Biochemist: The target is a helicase associated domain-containing protein from Streptomyces, possibly just one domain of it: MGSAPTSQSRRRRQEPGPQQRRDGDGGGTAAGPRRQRPGRLSSAVGERHARSWAADHGHLCPPIKIVRDGFPLGKWLDSQRQLAKKRTSPSPTQQVLATIDPWWNPPWPILWQRAYHHAHTHPRHPVARQWLHNQQRGWPLLHPHQQHLLTTASLLSM

The starting binder is a nanobody: QVQLQESGGGVVGPGGSLRLACAFSGRTKSILASAWFRQTPGEERDFVAAILWFPDITSYGDFVEGRFTITRDNAKNTVNLQMNFLKPEDTADYYCAASRFTAVIVGSQYWGQGTQVTVSS

Where does it sit?

Structural biologist: Numbering each chain sequentially, its CDR2 lies against the target's Pro102, Trp103, His145 and His148. CDR3 reaches the target's loop residues Gly58 and Asp101 and helical residues including Arg51, Ala54, Ala55 and His120. All structures and binding changes here are computed, not measured.

Biochemist: What does the first trial, p.Val104Ala + p.Ile105Gly + p.Gly107Tyr in the binder's CDR3, do?

Structural biologist: It is predicted to bind much worse. Ile105 originally rests on the target's Thr99, while Val104 and Gly107 only graze it elsewhere. The variant has no reliable placement, so I can't separate trimming hydrophobic side chains from adding a bulky ring.

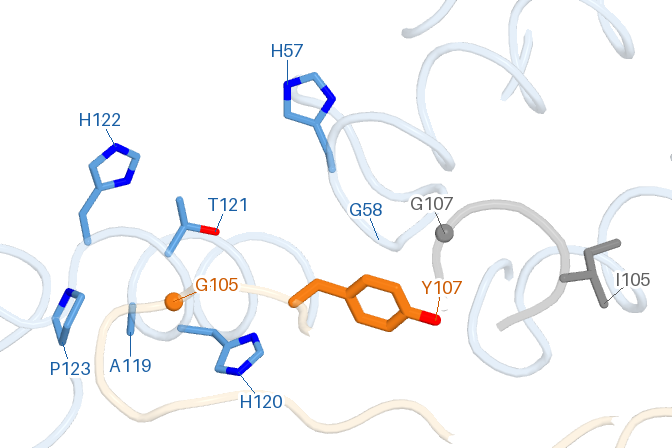
Close-up of p.Gly107Tyr and p.Ile105Gly on the earlier pose near target His57, Gly58 and His120, with old side chains gray, new ones orange and target residues blue. Only one of the repeated predictions is pictured each time, with dashes for its possible hydrogen bonds; some don't hold up in repeat predictions, and the text doesn't count them.

Biochemist: And p.Phe101Gly, also in CDR3?

Structural biologist: The predicted effect is strongly positive, and we keep it. Phenylalanine lies against the target's Gly58 and His120; glycine just brushes Gly58, and the binder repositions. Losing contact helps here, perhaps because the ring obstructs a closer fit or glycine lets the loop bend.

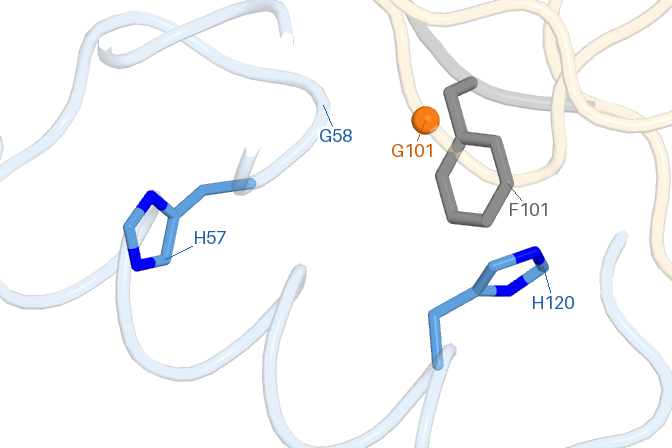
Close-up of p.Phe101Gly with target His57, Gly58 and His120.

Biochemist: What about p.Ser30Asn + p.Pro55Gly + p.Val106Glu, one in each CDR?

Structural biologist: That is predicted to bind far worse than the best design so far. Glu106 gains a salt bridge to the target's Arg51, but position 30 loses its backbone hydrogen bond to the target's His120. Gly55 gives up proline's contact with the target's Trp103, and the binder's Phe54 loses its hydrogen bond there too. CDR2 may be loosened, though no substitution is isolated.

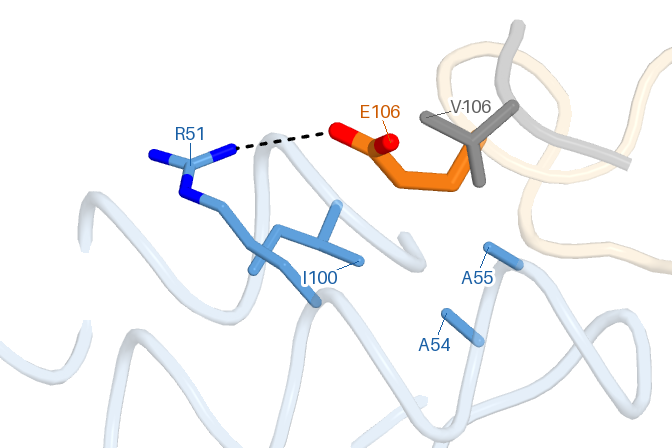
Close-up of p.Val106Glu with target Arg51, Ala54 and Ala55.

Biochemist: Next is p.Leu52Pro + p.Phe54Lys + p.Thr102Ile, across CDR2 and CDR3.

Structural biologist: The predicted effect is strongly negative, with no dependable pose. Leu52 normally touches the target's Pro102, and Phe54 its His145, His148 and Leu149. Thr102 hydrogen-bonds to the target's Asp101. Isoleucine lacks threonine's hydroxyl, lysine puts charge where a ring fits, and proline constrains the backbone; any could matter.

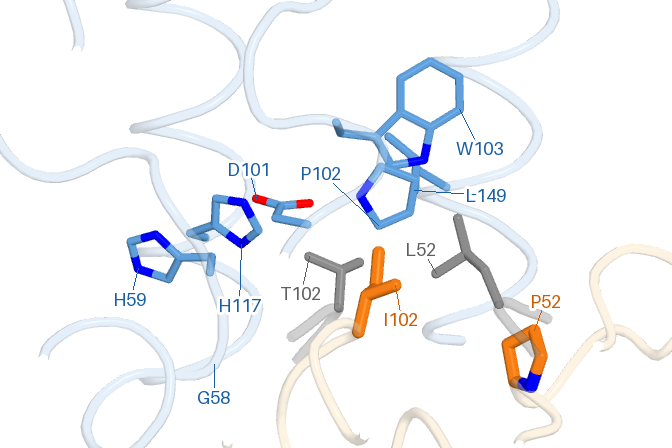
Close-up of p.Thr102Ile and p.Leu52Pro with target Asp101, Pro102 and Trp103.

Biochemist: How does p.Leu32Phe + p.Val104Leu + p.Ile105Val fare?

Structural biologist: Much worse binding is predicted. Leu32, in CDR1, nestles against the target's Tyr116 and His120, while Val104 and Ile105 border its Ile100 and Thr99. All stay hydrophobic, so shape may be the problem, but the variant's placement is too uncertain to tell.

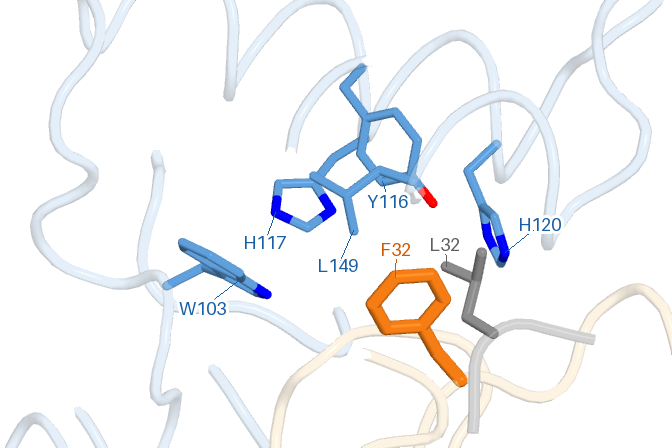
Close-up of p.Leu32Phe with target Tyr116, His117 and His120.

Biochemist: And p.Leu52Trp alone?

Structural biologist: It is predicted to bind far worse. Instead of meeting the target's Pro102, tryptophan lies by its Leu142 and His143, hydrogen-bonding to the backbone of Leu141 and Leu142. The binder moves, and its Val106 leaves the target's Ala54 and Ala55. The ring may be too large for leucine's place.

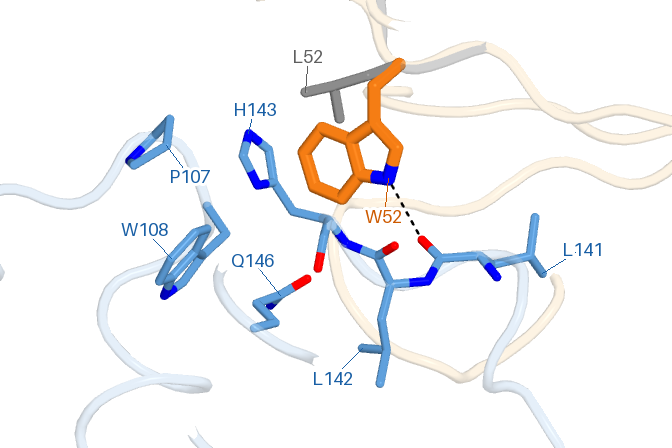
Close-up of p.Leu52Trp near target Leu141, Leu142 and His143, with the old binder laid onto the new pose.

Biochemist: What happens with p.Ile57Phe + p.Arg100Lys + p.Val106Glu?

Structural biologist: This is predicted to bind better and becomes the best design so far. Phe57, in CDR2, keeps contact with the target's Pro102, and Lys100 retains the backbone hydrogen bond to its His120. Glu106 still covers the target's Ala54 and Ala55 while pairing with Arg51. The binder's Val104 also gains a backbone bond to the target's Ile100. Charge pairing plausibly helps, but it also appears in a losing combination, so credit stays with the group.

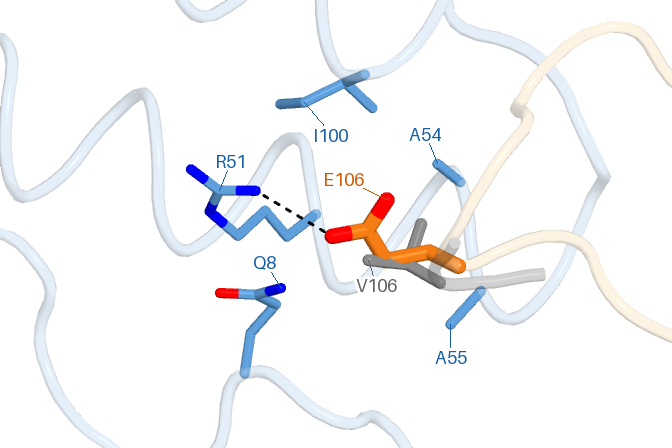
Close-up of p.Val106Glu with target Arg51, Ala54 and Ala55, with the old binder laid onto the new pose.

Biochemist: What does p.Leu52Trp do in this background?

Structural biologist: The predicted effect is strongly negative again. Tryptophan does reach the target's Pro102, as leucine does, but the binder adopts a different pose. Keeping a contact apparently doesn't guarantee keeping the fit.

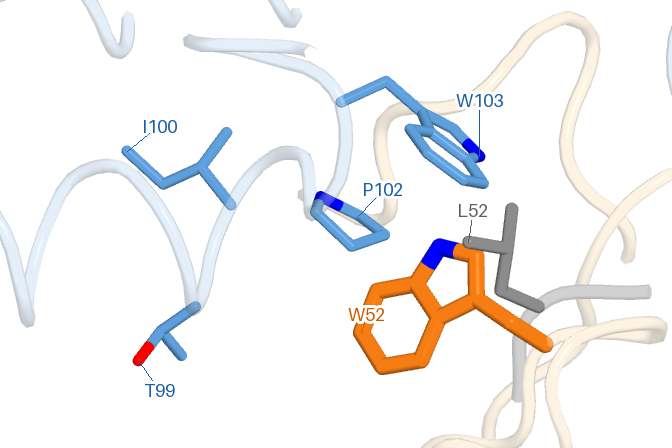
Close-up of p.Leu52Trp with target Ile100, Pro102 and Trp103.

Biochemist: And combined, as p.Ser30Asn + p.Leu52Trp + p.Gly107Asn?

Structural biologist: Predicted binding is far worse. Beforehand, Ser30 bonds to the target's His120, Leu52 meets its Pro102 and Gly107 skims its Ala54 and Gly58; afterwards, no placement is trustworthy. Tryptophan is the likeliest cause, given its results alone.

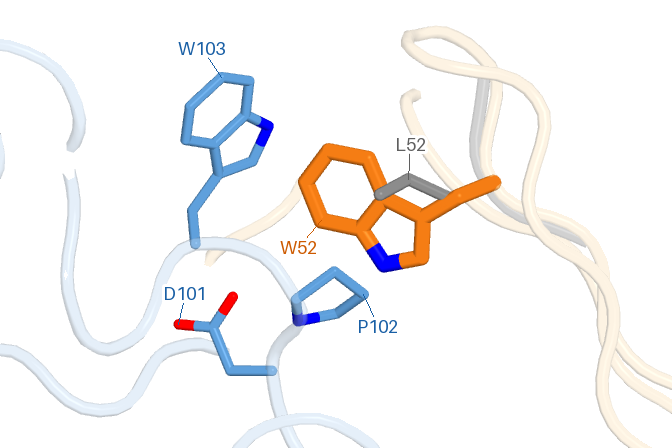
Close-up of p.Leu52Trp on the earlier pose, with target Asp101, Pro102 and Trp103.

Biochemist: How about p.Ser30Asn + p.Gly107Asn + p.Ser108Pro?

Structural biologist: The predicted effect is positive, and all three carry forward. Asn30 keeps the backbone bond to the target's His120 and now leans against it. Asn107 rests on the target's Ala55 and Gly58, hydrogen-bonding to Ala55's backbone, as suits an amide. Position 108 makes no lasting contact either way, though proline might stiffen CDR3. The gain comes despite the binder's Val104 losing its backbone bond, and no single substitution can claim it.

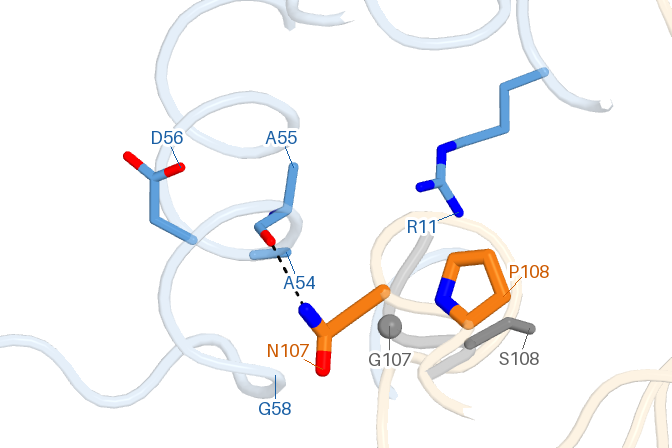
Close-up of p.Gly107Asn and p.Ser108Pro near target Ala54, Ala55 and Gly58, with the old binder laid onto the new pose.

Biochemist: Next comes p.Pro55Thr + p.Phe57Gly + p.Ile105Val.

Structural biologist: It is predicted to bind much worse. Thr55 keeps little of proline's contact with the target's Trp103, and Gly57 abandons its Ala98 and Pro102. Position 105 only grazes the target's Thr99 either way. The binder's Phe54 also loses its hydrogen bond, so I suspect the loss of CDR2's nonpolar surface.

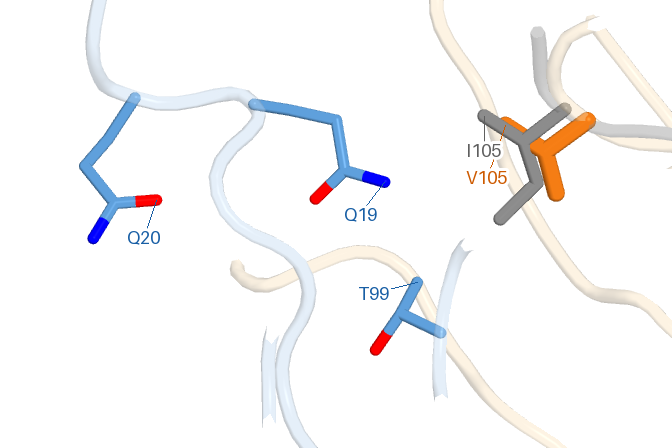
Close-up of p.Ile105Val with target Gln19, Gln20 and Thr99.

Biochemist: And p.Phe57Asp by itself?

Structural biologist: The predicted effect is large and negative. Phenylalanine covers the target's Ala98 and Pro102, whereas aspartate hardly reaches Pro102, and the binder's Thr102 slips off the target's His117. A short, charged side chain probably suits this nonpolar patch poorly.

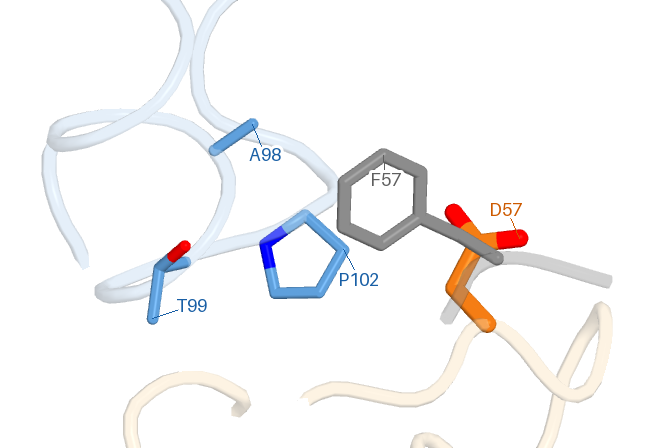
Close-up of p.Phe57Asp with target Ala98, Thr99 and Pro102.

Biochemist: What about p.Pro108Tyr in CDR3?

Structural biologist: Far worse binding is predicted, without a credible pose. Pro108 has no steady contact with the target, so contacts don't explain it. Tyrosine's bulk might disturb the loop.

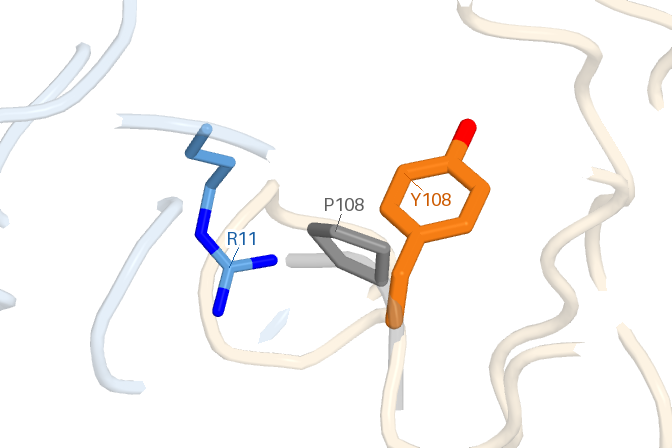
Close-up of p.Pro108Tyr on the earlier pose, with target Arg11.

Biochemist: And p.Phe54Tyr + p.Lys100Leu + p.Glu106Phe?

Structural biologist: That is predicted to bind much worse, with no convincing placement. Tyrosine adds a hydroxyl where Phe54 fits among the target's Trp103, His145, His148 and Leu149. Leucine removes a charge near the target's His120, and Phe106 cannot form the salt bridge to its Arg51. Their contributions can't be separated.

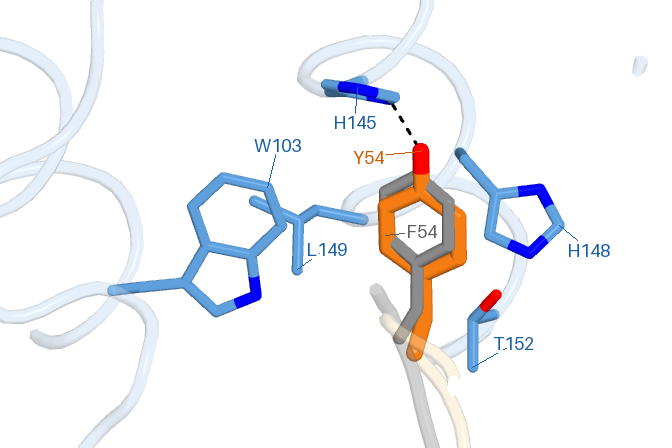
Close-up of p.Phe54Tyr with target Trp103, His145, His148 and Leu149.

Biochemist: What does p.Ala33Gly do in CDR1?

Structural biologist: It is predicted to bind better, and we keep it. Neither residue steadily touches the target, so the effect is probably indirect, perhaps through extra room or flexibility. As the binder resettles, its Pro55 gains contact with the target's Pro102, and its Asn107 rests less on the target's Ala55.

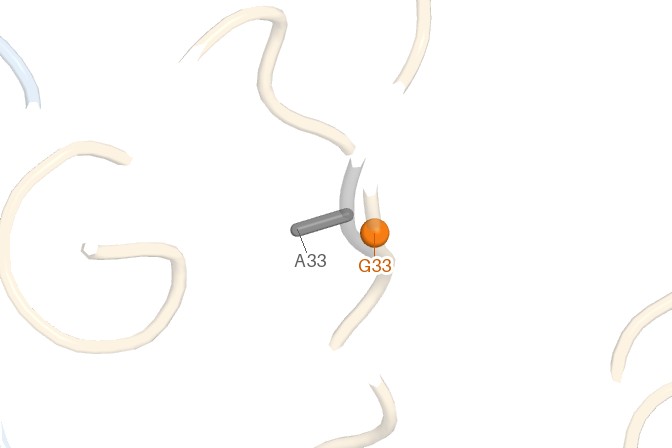
Close-up of p.Ala33Gly, with no target residue near enough to be drawn.

Biochemist: And the reversion p.Asn30Ser?

Structural biologist: The predicted effect is about neutral, so Asn30 stays. Serine loses the snug contact with the target's His120 but keeps the backbone hydrogen bond, suggesting that the extra contact adds little.

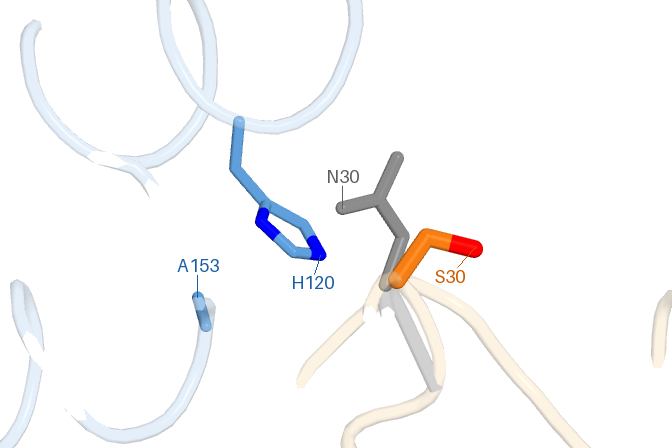
Close-up of p.Asn30Ser with target His120 and Ala153.

Biochemist: What about p.Asn30Lys?

Structural biologist: Predicted binding is essentially unchanged, and Asn30 again stays. Despite some movement, lysine preserves both the contact and the backbone bond with the target's His120. A bond made by the backbone can plausibly tolerate varied side chains.

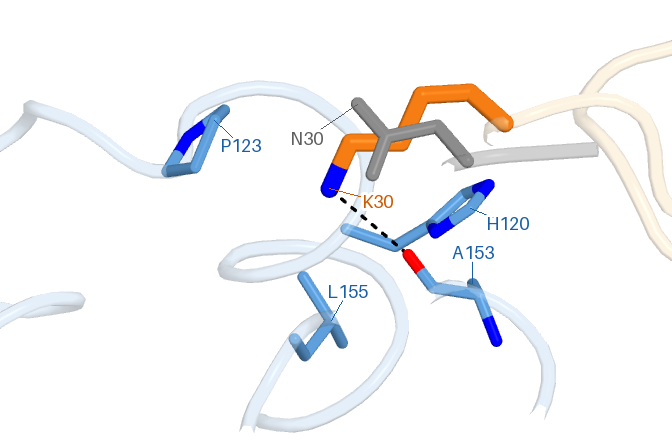
Close-up of p.Asn30Lys with target His120, Pro123 and Ala153.

Biochemist: Which design is best overall?

Structural biologist: The one carrying p.Ser30Asn + p.Ala33Gly + p.Ile57Phe + p.Arg100Lys + p.Phe101Gly + p.Val106Glu + p.Gly107Asn + p.Ser108Pro. It has a confidently modelled interface and is predicted to bind far better than the start.

Its sequence is: QVQLQESGGGVVGPGGSLRLACAFSGRTKNILGSAWFRQTPGEERDFVAAILWFPDFTSYGDFVEGRFTITRDNAKNTVNLQMNFLKPEDTADYYCAASKGTAVIENPQYWGQGTQVTVSS

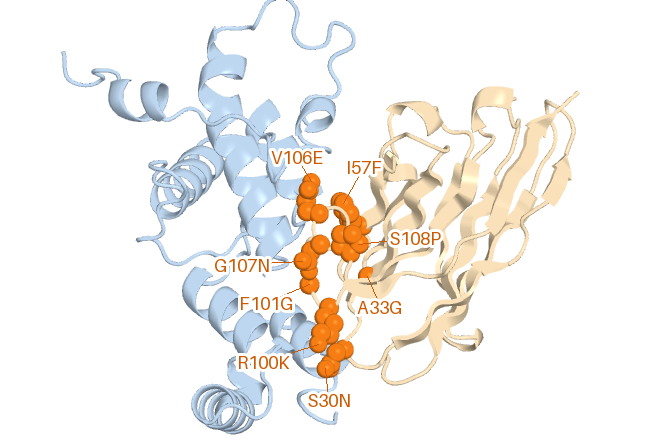
The whole final complex, with the target pale blue, the binder pale orange and side chains that differ from the start as orange spheres.

Biochemist: So what does this target want from a binder?

Structural biologist: The predictions favor a nonpolar CDR2: Leu52, Pro55 and Phe57 around the target's Pro102 and Trp103, with Phe54 reaching its His145, His148 and Leu149. In CDR3, they favor Thr102 bonding to the target's Asp101, and the backbones of Thr102 and Ala103 pairing with its Gly58. Acidic Glu106 facing the target's Arg51 and Asn107 bonding to its Ala55 belong to favored combinations, though neither is isolated.

The target's His120 takes backbone bonds from binder positions 30 and 100, with serine, asparagine or lysine all tolerated at 30. Glycine is favored at binder positions 101 and 33, despite little or no contact. The predictions argue against phenylalanine at binder position 101, tryptophan at 52, aspartate at 57 and tyrosine at 108, and, less certainly, against replacing the binder's Phe54 or Pro55.